# Nanobody interface with the cysteine protease Prp

The target is the ribosomal processing cysteine protease Prp from Leptotrichiaceae, and the sequence used here may represent a single domain of it.

Target sequence: MINVLFKTSNSKILSFEIKGHANLSNLGTDIVCSAVSSTTLMTINGIIEILHLNPKYVIDEGYTLCDLSNTDVDKCQDFLKSYYVFIEELASEYPKNIKFKVMEV

Starting nanobody (VHH) sequence: AVQLQASGGGFVQPGGSLRLSCAASGFTSSLKVMGWFRQAPGKEREFVSAILPLIETTYYADSVKGRFTISRDNSKNTVYLQMNSLRAEDTATYYCAATNGTYREFLRNPDYWGQGTQVTVSS

Folding the sequences together gives this model.
């Protein structure tokens, strides 16, 4: 089970957090884990390498956090909203593997 | 259950403007997408615009891009469609719709529909 949490304020995404692993089963779980991992890294690297920002982030096994609240979060919104919409749709297709939550702060 | 009430239709000359409103009531906290479809006589219903209220991401049909703007109020229970530079082909019944699901689910089959409001664009 992968748990995804987005934190928002005033319709802006401030942070995201990915916890856990998809339970190993063959084809379905491999696709889900790969899609989450790839898009997560693409988003973080895009913020760092393309937008030249310095978010607070942690990447560990079974845990990823990216916190934009201490940087120019307005510049990240296109990347963050693209990621948000993708993960929300993926979670709706794989509800047994991804739980998607949004917390307004 | 959610009830949607659309209003703001009317008659307008080509090039004119109208603003449609859609008020949601009931168990509205679960709504993830709100937006508009339209149907002209003898035509199939077509997508016009949508908003994801929580992050204010907006979507538009190609035929209305640059002319129509979807927005919401601070309560998140009402969405607006500002229609500018109206043309005769915009004449239709406009329907507010919403879903608890994703944007793709909204495009396929929204969970909730309002009653339509007529927009007529003619000289």
């Amino acid at each position: 089970m992968i748990n995804v949490l987005f934190k928002t304020s005033n319709s802006k995404i401030l942070s995201f957090e990915i916890k856990g692993h998809a339970n190993l089963s063959n084809l379905g779980t491999d696709i889900v884990c790969s899609a989450v991992s790839s898009t997560t890294l693409m988003t973080i690297n895009g913020i760092i390498e393309i937008l030249h920002l310095n978010p607070k982030y942690v990447i560990d096994e079974g845990y990823t956090l990216c916190d934009l609240s201490n940087t120019d979060v307005d510049k990240c919104q296109d990347f963050l909203k693209s990621y948000y919409v993708f993960i929300e749709e993926l979670a709706s297709e794989y509800p047994k593997n991804i739980k998607f939550k949004v917390m307004e702060v | 259950a959610v009830q949607l009430q659309a209003s703001g239709g009317g008659f307008v000359q080509p090039g004119g403007s109208l603003r449609l409103s859609c008020a949601a009531s009931g168990f509205t906290s679960s709504l993830k997408v709100m937006g508009w479809f339209r149907q002209a006589p003898g035509k199939e219903r077509e997508f016009v615009s949508a908003i994801l209220p929580l992050i204010e991401t907006t979507y538009y049909a190609d035929s209305v891009k640059g002319r129509f703007t979807i927005s919401r109020d601070n309560s998140k229970n009402t969405v607006y469609l500002q229609m500018n530079s109206l043309r005769a082909e915009d004449t239709a019944t406009y329907y507010c719709a919403a879903t608890n699901g994703t944007y793709r689910e909204f495009l396929r089959n929204p969970d909730y529909w309002g009653q339509g409001t007529q927009v007529t664009v003619s000289s």

The site combines a helical surface of Prp, including K81, Y84, V85, E88, E89 and S92, with strand residues such as I13, V102 and E104 and the loop residue S11. Every structure and outcome described here is computed, and no binding has been measured. Numbering runs sequentially along each chain and follows no antibody scheme.

In the starting nanobody, CDR2 residues L54, I55 and E56 lie against the target's strands, S11, K81 and Y84. CDR3 residues T102, Y103 and R104 gather around target E89. From the framework, R72 hydrogen-bonds to target S11 and K76 forms a salt bridge with target E104. Each variant is made from, and compared with, the current lead, meaning the best design up to that point.

## CDR1 and CDR2 beside target E88 and S11

K32→F, in CDR1, gives a far poorer predicted binder. The lysine sits at the edge of contact with target E88, and with phenylalanine the nanobody has no reliable modelled placement. A large, uncharged ring plausibly suits this acidic neighbour less well than a flexible, positive side chain does.

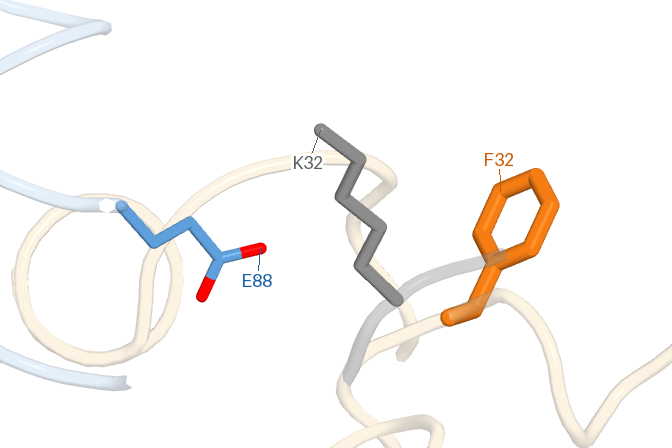
K32→F is laid onto the earlier design's pose, with the old side chain in gray, the new one in orange and target E88 in blue. Dashes in these pictures mark polar contacts in a single prediction; the text goes by what most predictions agree on, which may be fewer bonds.

The CDR2 variant E56→V is also a much poorer predicted binder. Glutamate rests against target S11, whereas the valine variant yields no dependable complex. Valine may lack the reach and polarity needed beside the serine hydroxyl.

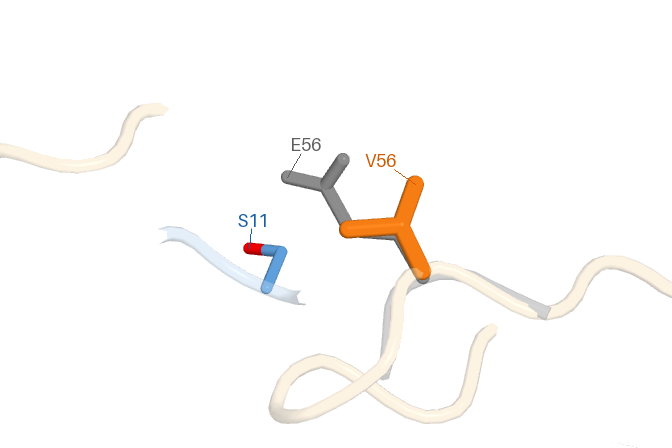
E56→V is shown with target S11.

With L52→W in CDR2, the nanobody is a far poorer predicted binder. Leucine only grazes target V85 and E88, and tryptophan leaves the binding orientation uncertain. One reading is that the space beside the helix is too small for an indole ring.

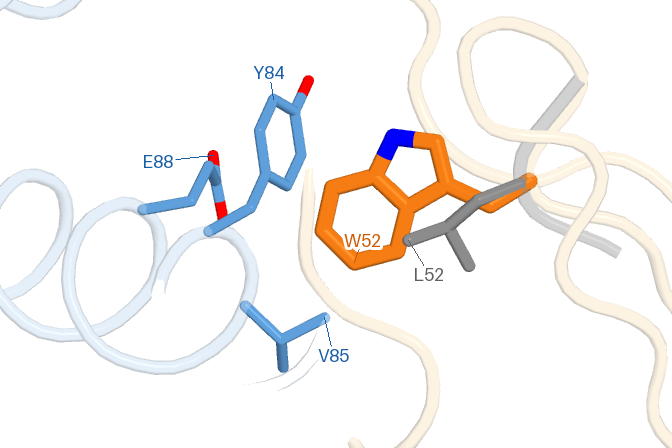
L52→W appears beside target Y84, V85 and E88.

L52→I, at the same position, makes a better predicted binder and becomes the current lead. Isoleucine keeps the faint contact with target V85 and drops the one with E88, so no added contact at this position explains the gain. Taken with the tryptophan result, this suggests that a modestly sized aliphatic side chain fits here and that its branching matters.

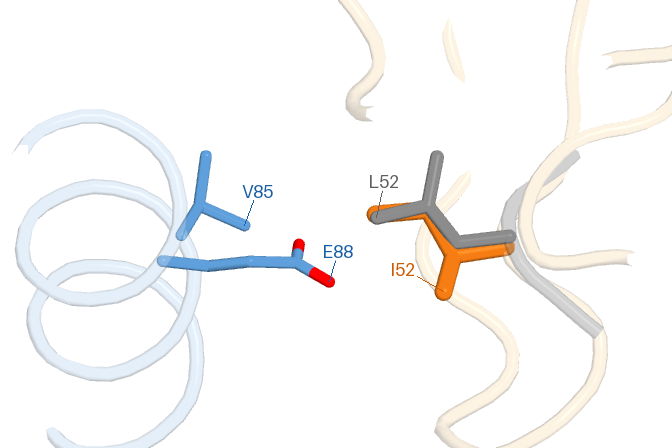
L52→I is drawn with target V85 and E88.

## CDR3 around target E89

T99→G leaves predicted binding about the same, and the lead keeps its threonine. Neither residue makes a lasting contact with Prp. The backbone hydrogen bond from binder Y103 to target E89 disappears, which suggests that this bond alone can be spared.

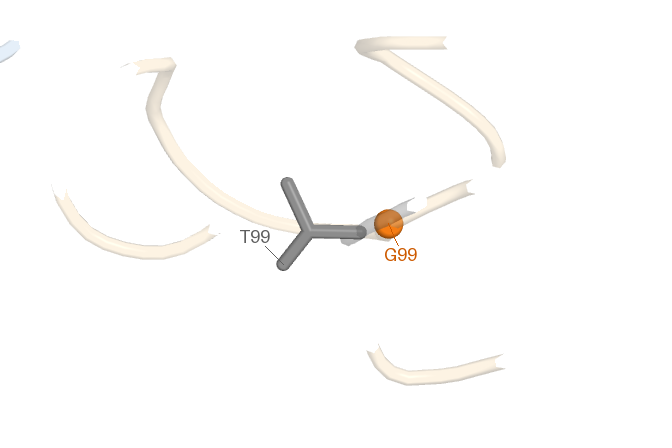
T99→G is shown with no target residue near enough to draw.

A poorer predicted binder results from T102→I. Threonine lies against target E88 and E89 and hydrogen-bonds to E89. Isoleucine preserves the packing but has no hydroxyl to make that bond. Binder Y103 and R104 also lose their backbone hydrogen bonds to E89, and a new salt bridge from R104 to the same glutamate apparently fails to compensate.

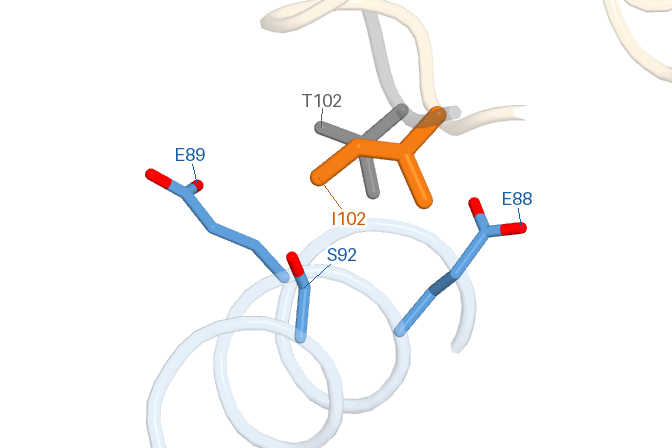
T102→I appears with target E88, E89 and S92.

The Y103→W variant is neither a better nor a poorer predicted binder, and it is not carried forward. Tyrosine bonds to target E89 through its backbone, while tryptophan only brushes that residue. Either aromatic side chain seems acceptable, and the loss of this backbone bond again has little effect.

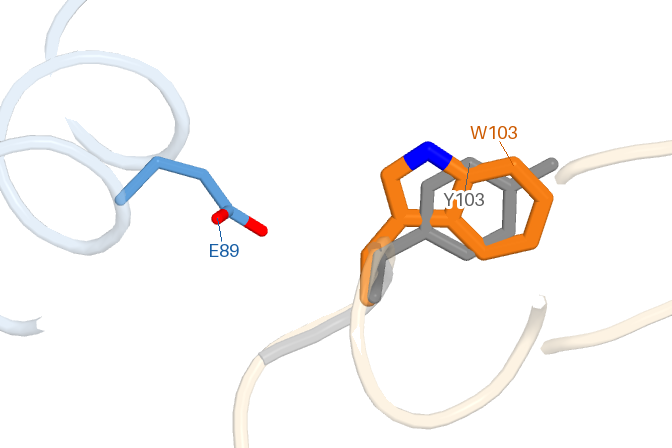
Y103→W is drawn beside target E89.

Binder mutation R104→K gives a comparable predicted binder, so arginine stays. Both residues rest against target E89 and hydrogen-bond to it through the backbone. That fits a conservative exchange between long, positive side chains, neither of which supplies the bonding atoms.

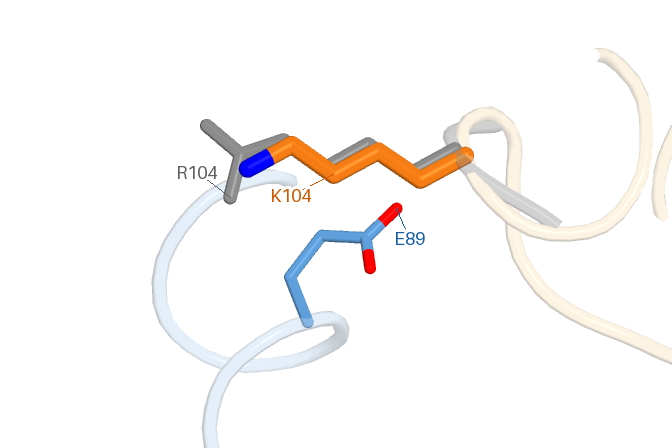
Binder R104→K is shown with target E89.

T102→K produces a far poorer predicted binder. In place of threonine's packing on target E88 and E89 and its bond to E89, there is no trustworthy complex to inspect. Lysine looks like a natural partner for two glutamates, but a compact fit may count for more here than opposite charge.

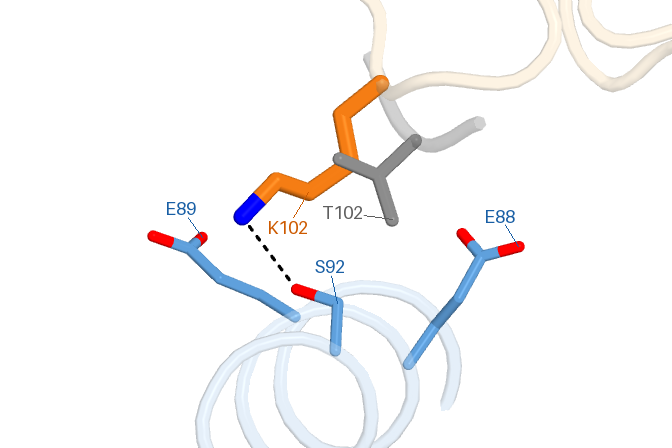
T102→K is pictured alongside target E88, E89 and S92.

## CDR1 and CDR2 along the target helix and loop

K32→F, now made in the lead carrying I52, is a far poorer predicted binder. In this lead the lysine forms a salt bridge with target E88, and the phenylalanine variant cannot be placed with confidence. The same result in both backgrounds supports the inference that a positive charge is useful opposite E88, although ring bulk could also contribute.

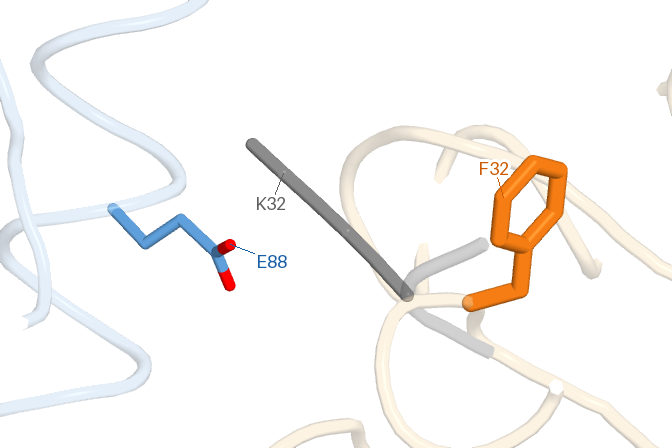
K32→F is laid onto the earlier design's pose beside target E88.

The CDR2 mutation P53→L yields a better predicted binder and joins I52 in the current lead. Proline lightly touches target S11, while leucine has no persistent target contact. Its neighbour, binder L54, gains a backbone hydrogen bond to S11. Removing the rigid proline ring probably lets the loop adjust enough to form that bond, an example of how a residue can matter without touching the target.

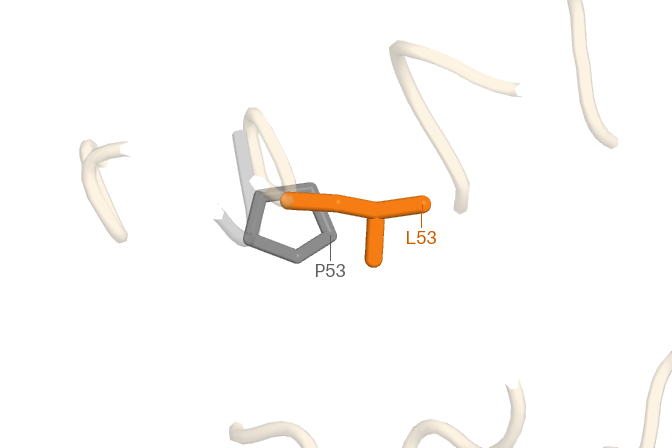
P53→L is shown without target residues, as none lies close enough.

With T57→V, also in CDR2, the design is a better predicted binder, and this variant takes over as the current lead. Threonine makes only marginal contact with target K81, whereas valine settles against both K81 and V85. The two side chains are similar in shape, but a methyl in place of a hydroxyl likely suits the nonpolar patch formed by V85 and the hydrocarbon stem of K81.

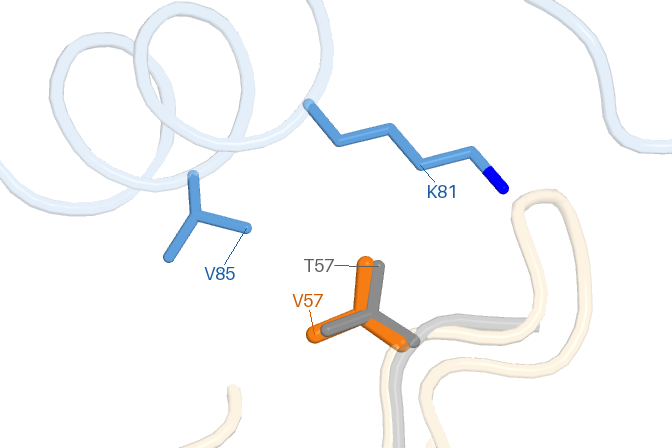
T57→V appears with target K81 and V85.

V57→K turns the lead into a much poorer predicted binder, so valine is retained. Lysine gives up the packing on target K81 and V85 and finds no steady replacement. Binder L54 also loses its backbone bond to target S11 and its contact with target E104. A long, positive side chain near K81 may disturb the wider loop, consistent with a preference for a small hydrophobic residue at position 57.

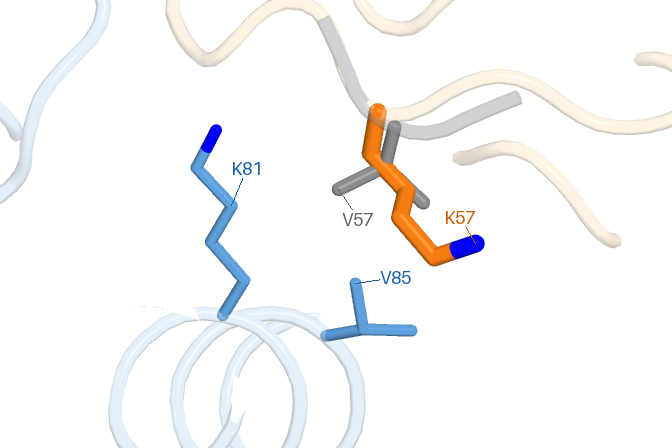
V57→K is drawn next to target K81 and V85.

## CDR3 and the CDR2 flank, from target V85 to S92

In CDR3, Y103→D makes a poorer predicted binder. Where tyrosine offers a backbone bond to target E89, aspartate brings a negative charge close to that glutamate. Binder T102 stops packing on E89, and binder R104 loses its backbone bond to it. Repulsion between the carboxylates is a likely cause.

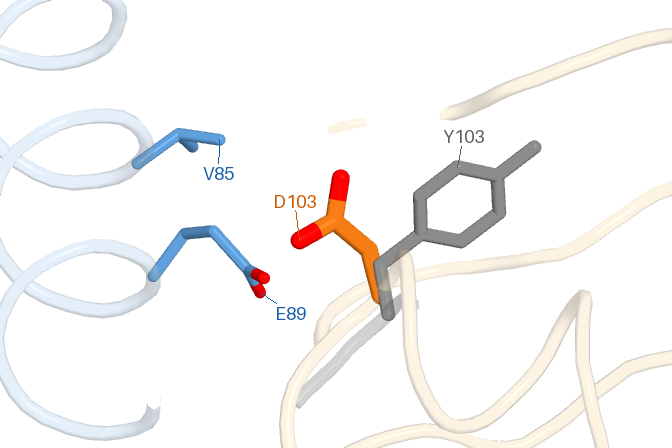
Y103→D is shown with target V85 and E89.

Y103→R is likewise a poorer predicted binder. Arginine only skims target E89, without tyrosine's backbone bond. Binder R104 gains a salt bridge to E89, but binder T102 loses its hydrogen bond there. Since both charges fare badly and tryptophan is tolerated, an uncharged aromatic at position 103 may help hold its neighbours in place.

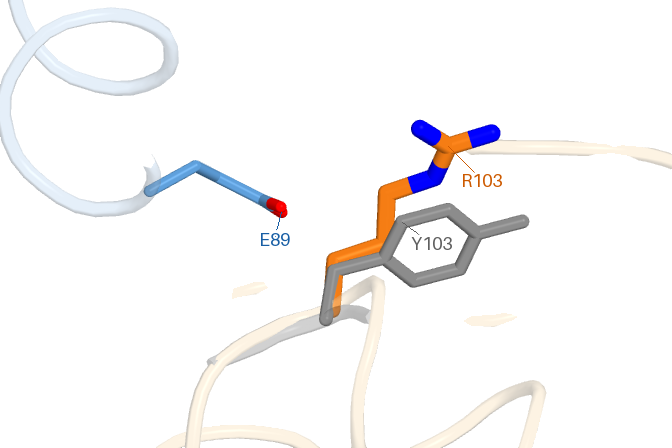
Y103→R appears beside target E89.

The CDR2 variant Y59→D is a far poorer predicted binder. Tyrosine has a glancing contact with target V85, aspartate has no stable contact, and the backbone bond from binder Y103 to target E89 is lost. These small changes do not explain so large a drop. The ring may support the surrounding loops, or an extra negative charge may be unwelcome near the acidic part of the helix.

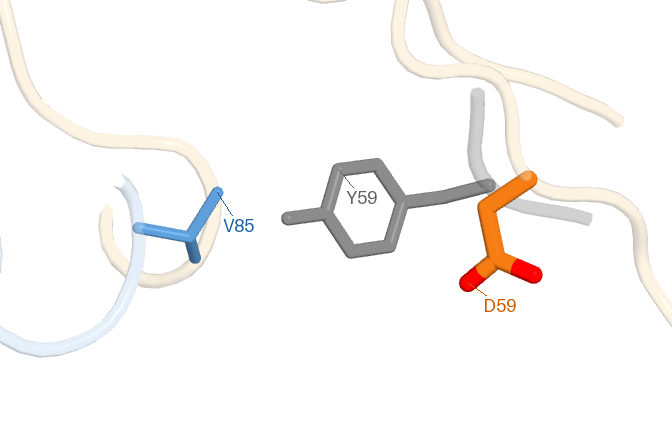
Y59→D is pictured with target V85.

Back in CDR3, T102→R gives a much poorer predicted binder. Threonine's packing and hydrogen bond at target E89 give way to a salt bridge, and arginine also lies against target E88 and S92 and hydrogen-bonds to S92. Elsewhere, binder K32 loses its salt bridge to E88, and binder Y103 and R104 lose their backbone bonds to E89. The long side chain seems to make its own contacts at the expense of the surrounding network.

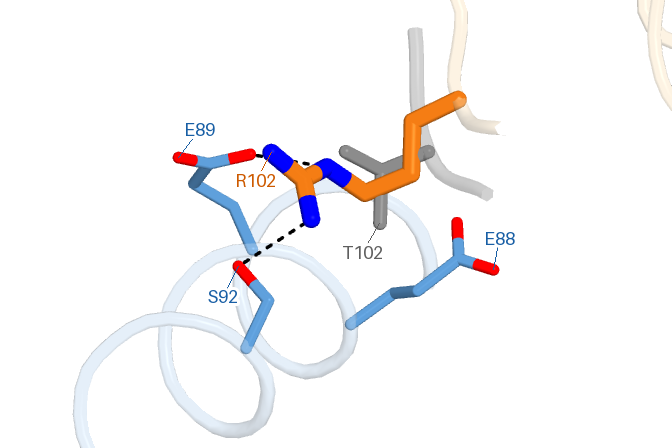
T102→R is drawn with target E88, E89 and S92.

Predicted binding is essentially unchanged by E105→K in CDR3, and the lead stays as it is. Glutamate scarcely reaches target S92, and lysine makes no consistent contact. Tolerance of a charge reversal suggests that this position lies outside the working interface.

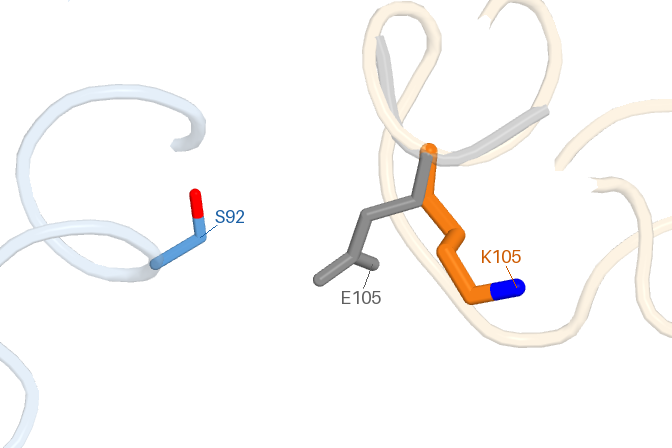
E105→K is shown near target S92.

The T102→N variant is a poorer predicted binder. Asparagine keeps threonine's contact with target E88, but hydrogen-bonds to target S92 instead of E89. The salt bridge from binder K32 and the backbone bonds from binder Y103 and R104 are lost, although R104 gains a salt bridge to E89. Together with the other substitutions here, this implies that threonine's short, branched shape and its hydroxyl both matter.

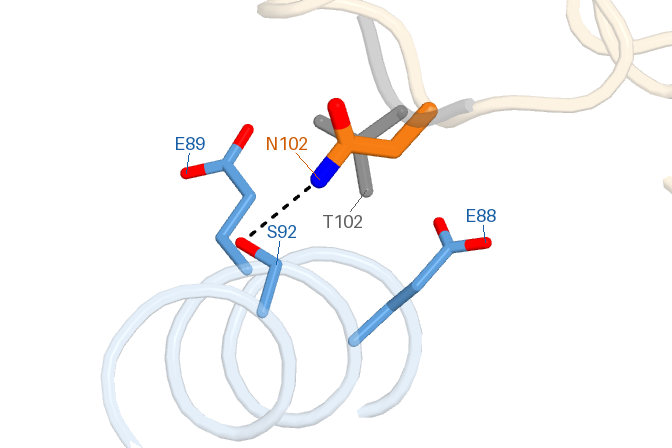
T102→N appears alongside target E88, E89 and S92.

## The interface as a whole

The best design overall carries L52→I, P53→L and T57→V, all in CDR2. It is a far better predicted binder than the starting nanobody, and its interface is modelled with confidence.

Final nanobody sequence: AVQLQASGGGFVQPGGSLRLSCAASGFTSSLKVMGWFRQAPGKEREFVSAIILLIEVTYYADSVKGRFTISRDNSKNTVYLQMNSLRAEDTATYYCAATNGTYREFLRNPDYWGQGTQVTVSS

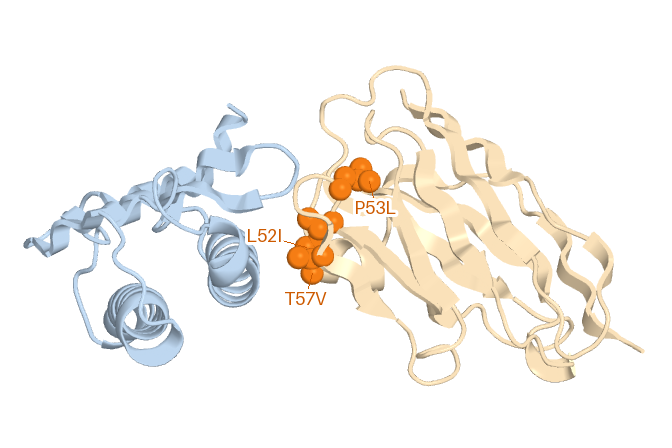
The whole final complex shows the target in pale blue and the binder in pale orange, with side chains that differ from the start as orange spheres.

In CDR2, the predictions favor aliphatic side chains. Binder L54 covers target V102 and E104, I55 lies on target K81 and Y84, and V57 meets target K81 and V85. Isoleucine at 52 and leucine at 53 appear to help indirectly. Polar contacts surround this packing: target S11 hydrogen-bonds with binder E56, R72 and the L54 backbone, the I55 backbone bonds to target K81, and binder K76 pairs with target E104.

At the acidic part of the helix, the predictions favor lysine at binder position 32 opposite target E88, and threonine at 102 bonding to target E89 alongside the backbones of binder residues 103 and 104. Position 103 does best with an aromatic residue, 104 accepts arginine or lysine, and 99 and 105 tolerate the changes tried.

The binder changes to avoid are bulky rings at 32 and 52, valine at 56, lysine at 57, aspartate at 59, either charge at 103, and any of the tested replacements for T102. Around target E89, an intact hydrogen-bond network is expected to serve a binder better than an added salt bridge.